Student: The target is an anti-sigma factor antagonist from Paenibacillus, and the binder is an antibody Fv.

Target sequence: MNPFSIKDVREAGSALIVELQGSLTMEAEQPLLNLRDWKRGLGGSSRTLVFDFRLVSSFSSSGIRVLTRIVRWGADGGYQSFAHGLTEQYQRLFRMLGLTTYLMIYPDEYSILQRLEA

Starting design: VH: EVQLVESGGDLVKPGGSLKLSCAASGFDFSKKGMSWVRQTPDKRLEWVATIFSSTGTKYYPDTVKGRFTISRDNAKNTLYLQMSSLKSEDTAMYYCTRPVLQLSDGRKIVDYWGQGTSVTVSS VL: NIMMTQSPSSLAVSAGEKVTMNCKSSQSLFFYAEEKDALAWYQQKPGQSPKLLIYWASTRASGVPDRFTGSGSGTDFTLTISSVQTEDLAVYYCHQRLSGPSHTFGGGTKLEIK

Predicted starting complex, target first:
């Protein structure tokens, strides 16, 4: 297993893009929760959160719970959430767990940006 | 009425440069991503470049990366394609497009294409 | 890149006949967020730019006649024209819209009317 890290954080128009790396386990909770005051929004004028999971190797139940908290706070009125870089197996898992109610899974960043400019 | 009108196509020699323009009207150009697609003499269609409006992010296939630059001037509602180090395989009709994917939320997206501008790269 | 293969490369039929043309992708075009296949069909009449006919594999674009039907899923897709009209003379392209930015086109099927 690779240790978790936040590889990059960048703004692209109204989107905050968060590139993640390694295994999303319990160790991901504090770095993710400290990245933003999620309950108050994304900062600045950002209205869209994008998780880039291309370099994420696995998700534990605690990693999924942290993600769920963040995307649910967004849905409650702060921002909409997207993800890409998931394998087919994890896309099915996230759907089965109901996470896709709050997190729209797209095939790549290009598709997400195209959606936002639709 | 949405209109996309390309211009600047010409005959150029290999290694040369050319700048294409696309005048856009009938929609809020400043808020829409735009693309170039070319059609080679054998009628094959090939995506060439995309620029997003809010991010300014640019994308290219490997066949043109480093040689072509897509840009936009939102004040003039104009899309550009700067081409350099042109090769004979760049000979094509170049179309300005606004390609869009219809979303599950019911927003309809209309796919618009210009009439094209012809580029010939020949000795 | 997702490779798109069309067959046949050309065909000729009489007006009123049914035609079928095929498109195959090198990998599944299923788009999980939309629960649809990200496959489009374009029509290009002589001297014109391409025009969108079908998106999401089977949904007709605005103004497209009912005789045009898209079907298939995964990697295998079909465009059917139930009763060909003389104005249907064109090259037809399939186009994958799943994996960007390299949204690839098939090589085209040329339809001629006898």
């Amino acid at each position: 297993m690779n240790p978790f890290s936040i590889k990059d954080v960048r703004e692209a128009g109204s989107a905050l893009i968060v590139e993640l790396q390694g295994s999303l386990t319990m160790e991901a909770e504090q770095p993710l929760l400290n990245l933003r005051d999620w309950k108050r929004g994304l900062g600045g004028s950002s209205r869209t959160l994008v998780f880039d999971f291309r370099l994420v190797s696995s998700f534990s139940s605690s990693g999924i719970r942290v993600l769920t908290r963040i995307v649910r706070w967004g849905a409650d009125g702060g921002y909409q959430s997207f993800a890409h870089g998931l394998t087919e197996q994890y896309q099915r898992l996230f759907r089965m767990l109901g996470l896709t109610t709050y997190l729209m899974i797209y095939p790549d960043e290009y598709s997400i940006l195209q959606r936002l400019e639709a | 009425e949405v209109q996309l009108v390309e211009s600047g196509g010409d005959l150029v020699k290999p290694g040369g440069s050319l700048k294409l323009s696309c005048a856009a009207s009938g929609f809020d150009f400043s808020k829409k991503g735009m693309s170039w697609v070319r059609q080679t003499p054998d009628k094959r269609l090939e995506w060439v470049a995309t620029i997003f409006s809010s991010t300014g992010t640019k994308y290219y296939p490997d066949t043109v990366k480093g040689r072509f630059t897509i840009s936009r001037d939102n004040a003039k509602n104009t899309l550009y394609l700067q081409m350099s180090s042109l090769k004979s395989e760049d000979t094509a009709m170049y179309y300005c497009t606004r390609p869009v994917l219809q979303l599950s939320d019911g927003r309809k997206i209309v796919d618009y294409w210009g009439q094209g501008t012809s580029v010939t790269v020949s000795s | 890149n997702i490779m798109m293969t069309q067959s046949p490369s050309s065909l000729a039929v009489s007006a009123g006949e049914k035609v079928t043309m095929n498109c195959k992708s090198s990998q599944s075009l299923f788009f999980y967020a939309e629960e649809k296949d990200a496959l489009a069909w374009y029509q290009q009449k002589p001297g014109q730019s391409p025009k969108l006919l079908i998106y999401w594999a089977s949904t007709r674009a605005s103004g497209v006649p009912d005789r045009f039907t898209g079907s298939g899923s995964g990697t295998d897709f079909t465009l059917t024209i139930s009763s060909v009209q003389t104005e249907d003379l064109a090259v037809y392209y399939c186009h994958q819209r799943l994996s960007g930015p390299s949204h690839t086109f098939g090589g085209g099927t040329k339809l001629e009317i006898k």

How does it sit?

Tutor: Every structure and binding effect here is a computational prediction, not a measurement. Numbering runs sequentially along each chain; binder residues are labelled VH or VL, and the rest are the target's. VH loops grip the helical stretch from Y110 to E117, while VL loops cover Y106 to D108 and the helix bearing R95.

Student: In the first step, what is the expected effect of VH S53->H with VH Y59->N?

Tutor: They are expected to diminish binding greatly. In CDR-H2, VH S53 hydrogen-bonds to E117, and VH Y59 bonds to E109 and lies against Y110. The variant has no reliable pose, so lost ring packing and crowding by histidine are only possibilities.

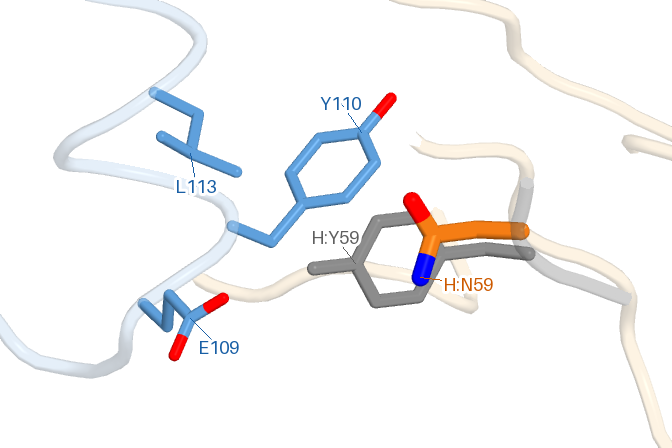
VH Y59->N near E109, Y110 and L113, with the old side chain gray, the new orange and target residues blue. Each close-up shows one of several predicted models, with close polar atoms joined by dashes; the text goes by what most predictions agree on, which may be fewer bonds.

Student: Do VH Y59->D and VH V100->S help or hurt?

Tutor: They hurt predicted binding badly, leaving the pose uncertain. VH V100 only grazes Q114. Aspartate gives up the ring against Y110 and could repel E109, but neither edit is tested alone.

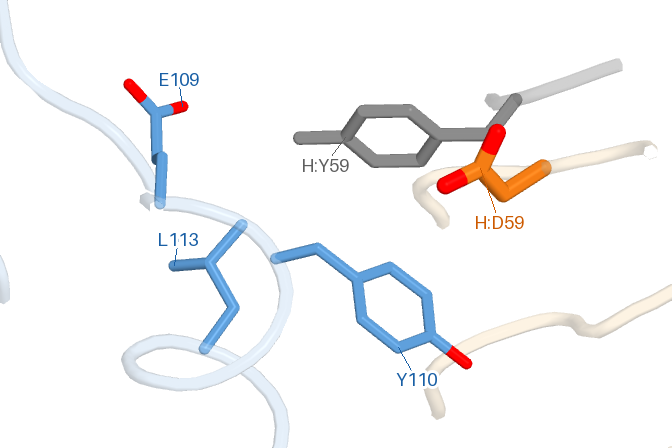
VH Y59->D near E109, Y110 and L113.

Student: Do VL Y32->K and VL P101->M weaken the interaction?

Tutor: Yes, the predicted interaction weakens. VL Y32 in CDR-L1 rests along E88, Q91, R92 and R95, and VL P101 meets Y110. Lysine might be unwelcome beside two arginines, though no dependable pose emerges to show it.

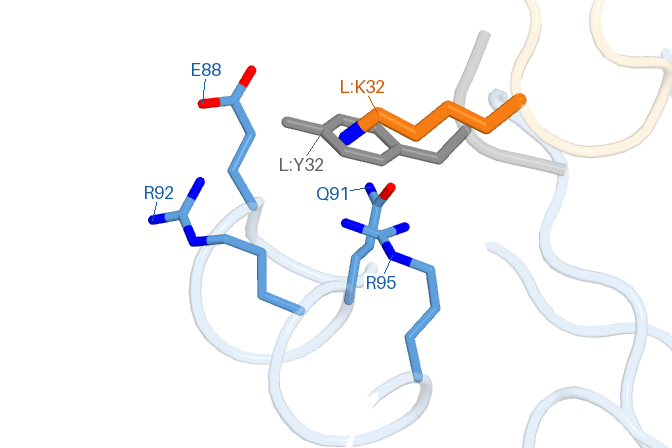
VL Y32->K near E88, Q91, R92 and R95.

Student: Do VH K32->R and VL L98->N damage the interface?

Tutor: Yes, predicted binding suffers severely. VH K32 only brushes E117 and A118, whereas VL L98 in CDR-L3 covers P107. Polar asparagine may suit that proline poorly, but the new arrangement is unresolved.

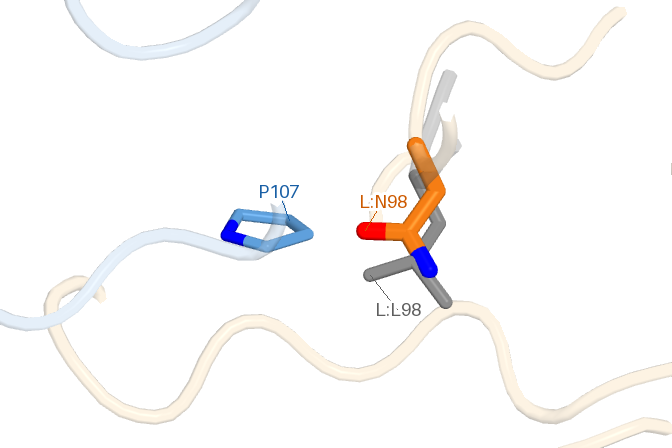
VL L98->N near P107.

Student: Say whether VH G33->V with VH L103->S hurts or helps.

Tutor: Neither, by prediction. Valine in CDR-H1 replaces a backbone hydrogen bond to E117 with packing, and serine in CDR-H3 lets go of R115. Both old contacts seem negotiable.

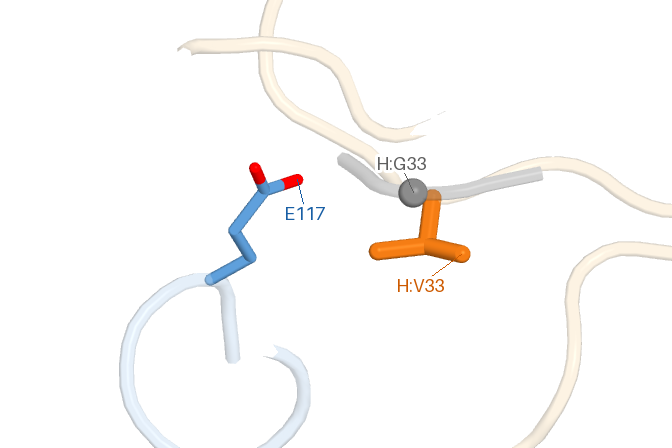
VH G33->V near E117.

Student: What should I expect from VH L103->I alone?

Tutor: Essentially no effect on predicted binding. Isoleucine keeps the R115 contact and adds Y106, while VH Y59 loses its bond to E109. The starting design remains the working design.

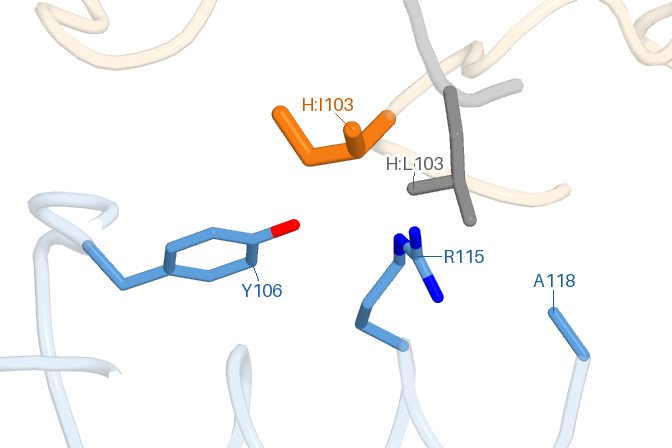
VH L103->I near Y106, R115 and A118.

Student: Does pairing VH T50->S with VL Y32->K help or hurt?

Tutor: It hurts greatly in the prediction, with no trustworthy pose. VH T50 hydrogen-bonds to Y110 and packs against it; serine lacks its methyl group. Both pairs containing VL Y32->K fare poorly, which casts suspicion on losing that tyrosine without proving it.

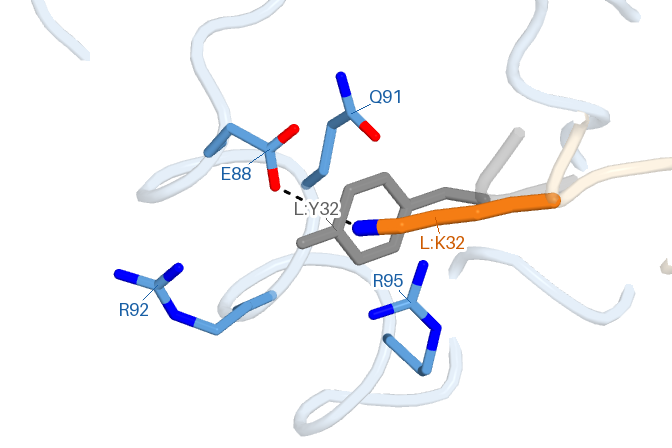
VL Y32->K near E88, Q91, R92 and R95.

Student: Do VH S35->R and VH L103->Y weaken the interaction?

Tutor: No, the modelled interaction is essentially unaffected. Arginine, like serine, hardly reaches Y110. Tyrosine extends leucine's R115 contact to Y106 and A118 and bonds to the R115 backbone, so extra contact here need not pay.

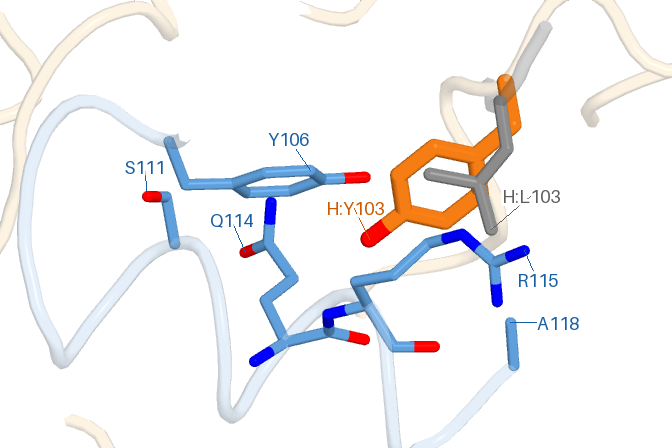
VH L103->Y near Y106, S111, Q114, R115 and A118.

Student: Do VH T57->K and VL L98->Y damage the interface?

Tutor: No, they are predicted to benefit binding, and both enter the working design. Where threonine skimmed L113, lysine forms a salt bridge with E109, though close to positive R10. Tyrosine stays on P107, and aromatic rings often pair well with proline. Elsewhere, VH K32 gains a bond to the A118 backbone and VL H103 one to Y110, while VH S53 and VH Y59 each lose one. The credit cannot be divided.

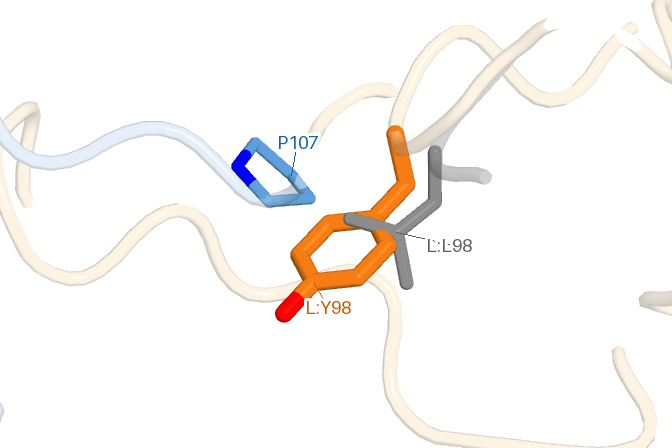
VL L98->Y near P107.

Student: Say whether VH L103->T hurts or helps.

Tutor: Neither, as modelled. Leucine now touches R115 and A118; the smaller threonine keeps only R115. Again this position appears tolerant.

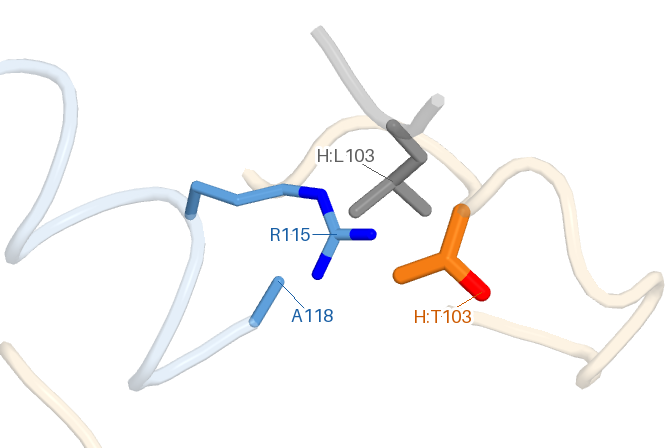
VH L103->T near R115 and A118.

Student: What is the expected effect of VH R98->L with VH L101->N?

Tutor: Binding is expected to stay much the same. One edit removes a faint touch on A118; the other adds faint touches on R115, E117 and A118. These CDR-H3 positions seem peripheral in this pose.

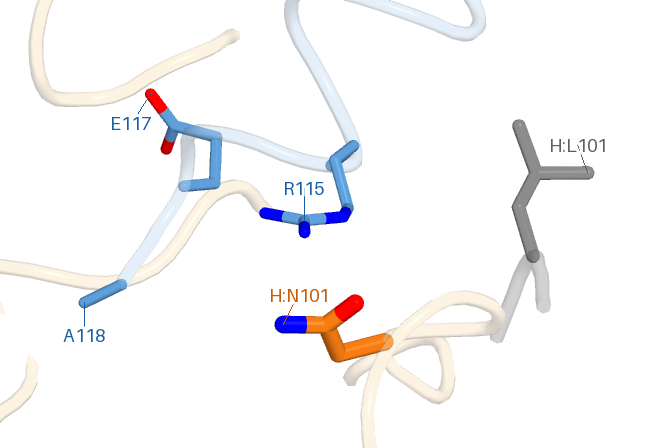
VH L101->N near R115, E117 and A118, with the old binder laid onto the new pose.

Student: Do VH S53->G and VL G100->W help or hurt?

Tutor: They hurt predicted binding. Both keep their backbone bonds, to E117 and D108 respectively. Tryptophan reaches Y110, but VL P101 loses its place there and VH T55 leaves L113. The bulky ring may displace useful packing, or glycine may loosen CDR-H2.

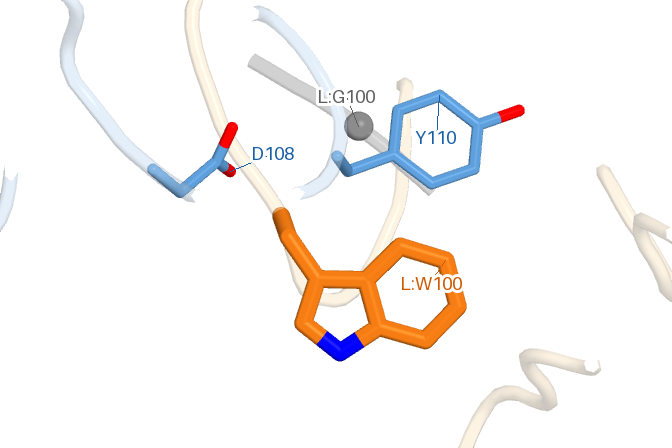
VL G100->W near D108 and Y110.

Student: Do VH F52->W and VH L103->M weaken the interaction?

Tutor: Yes, it is computed to weaken. Tryptophan touches the same Y110, L113, Q114 and E117 as phenylalanine, while methionine keeps A118 but drops R115. Since VH position 103 tolerates other edits, I suspect the larger ring fits less well, though the contacts do not settle it.

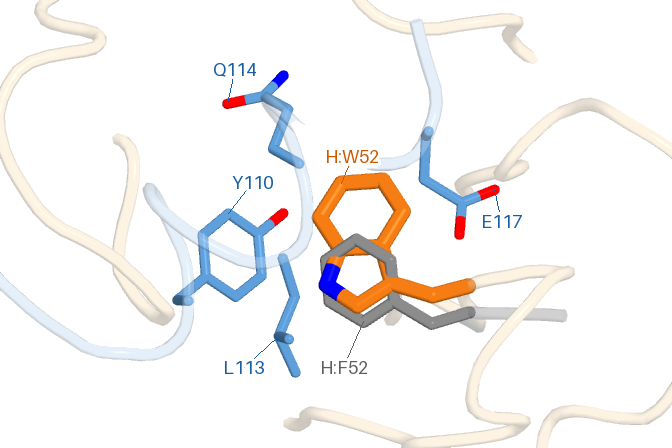
VH F52->W near Y110, L113, Q114 and E117.

Student: Do VH S54->T and VH R98->P damage the interface?

Tutor: No, predicted binding holds. Threonine loses serine's side-chain bond to E117, keeps the backbone bond and gains packing on G13. Proline gives up only a marginal touch on A118.

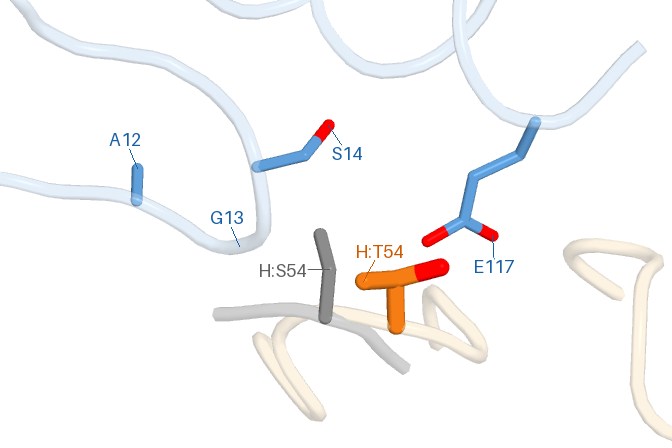
VH S54->T near A12, G13, S14 and E117.

Student: Say whether VH G33->T with VH D105->L hurts or helps.

Tutor: Neither is predicted. Threonine bonds to E117 through its side chain instead of the backbone, and leucine drops a slight contact with R115. VH T50 also loses Y110, so that contact may be dispensable. The working design stays unchanged.

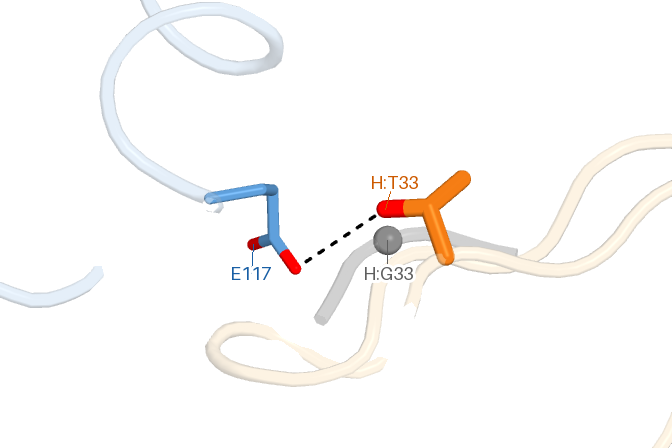
VH G33->T near E117.

Student: What is the expected effect of VL F31->L?

Tutor: It is expected to enhance binding, and it joins the working design. Leucine covers Y106 and P107 as phenylalanine does. Nearby, VL E34 gains a hydrogen bond to Y106 and a salt bridge with R115, and VL S99 settles against P107. The smaller side chain plausibly lets its neighbours seat better.

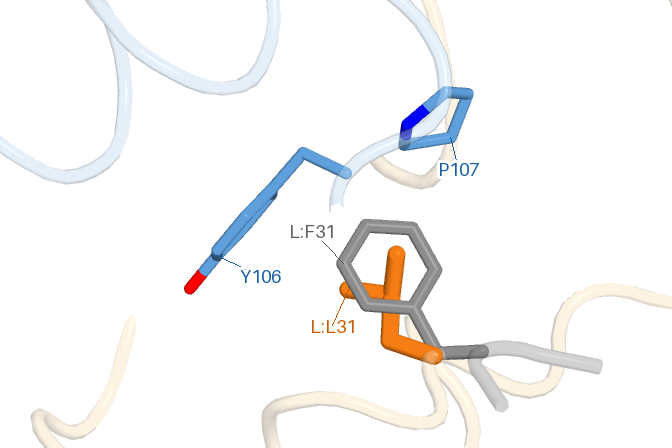
VL F31->L near Y106 and P107.

Student: Do VH K57->N and VL E34->D help or hurt?

Tutor: They help predicted binding, and both are kept. Asparagine leaves the target, giving up the E109 salt bridge but also the like charge near R10. The shorter aspartate still bonds to and packs against Y106 but loses R115, and VL Y98 gains a backbone bond to S111. Relieved repulsion or a closer fit could explain this; neither salt bridge seems essential.

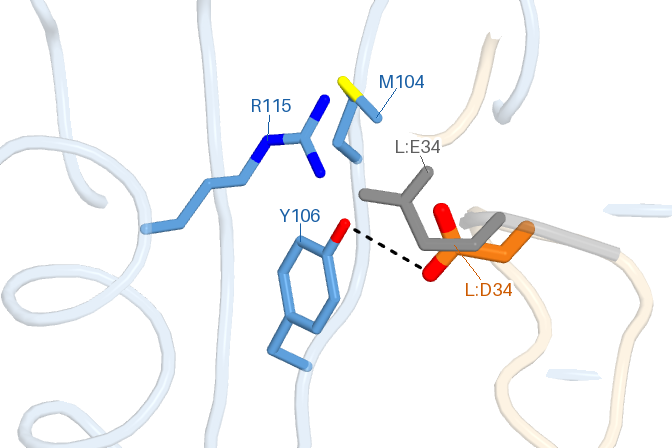
VL E34->D near M104, Y106 and R115.

Student: Which design is best overall?

Tutor: This one, predicted to bind far better than the start, with a confidently modelled interface. Its net edits are VH T57->N, VL F31->L, VL E34->D and VL L98->Y.

Final design: VH: EVQLVESGGDLVKPGGSLKLSCAASGFDFSKKGMSWVRQTPDKRLEWVATIFSSTGNKYYPDTVKGRFTISRDNAKNTLYLQMSSLKSEDTAMYYCTRPVLQLSDGRKIVDYWGQGTSVTVSS VL: NIMMTQSPSSLAVSAGEKVTMNCKSSQSLFLYADEKDALAWYQQKPGQSPKLLIYWASTRASGVPDRFTGSGSGTDFTLTISSVQTEDLAVYYCHQRYSGPSHTFGGGTKLEIK

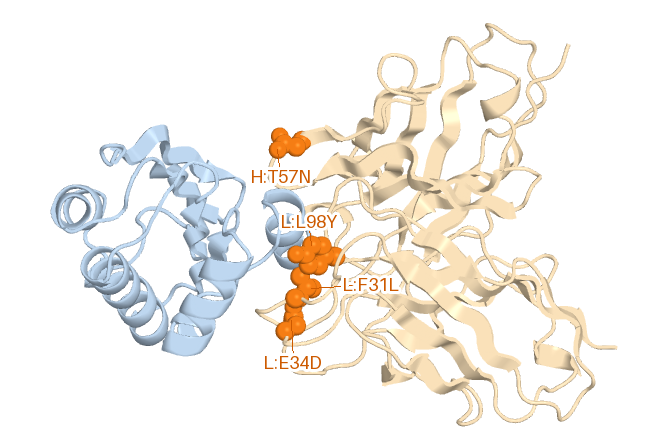
The whole final complex, target pale blue and binder pale orange, with side chains that differ from the start as orange spheres.

Student: What does this target want from a binder?

Tutor: The predictions favor snug packing around Y106, P107 and Y110: leucine at VL 31, tyrosine at VL 98, proline at VL 101, tyrosine at VH 59 and phenylalanine at VH 52. They also favor small residues at VH 53 and 54 offering backbone bonds to E117, a short acid at VL 34 bonding to Y106, and tyrosine at VL 32 along the R95 helix, where VL E35 now forms a salt bridge. Extra contacts at VH 103 bring no evident gain.

They argue against tryptophan at VH 52 or VL 100, lysine at VL 32, and small polar residues at VH 59 or VL 98, though each of those warnings comes from paired edits.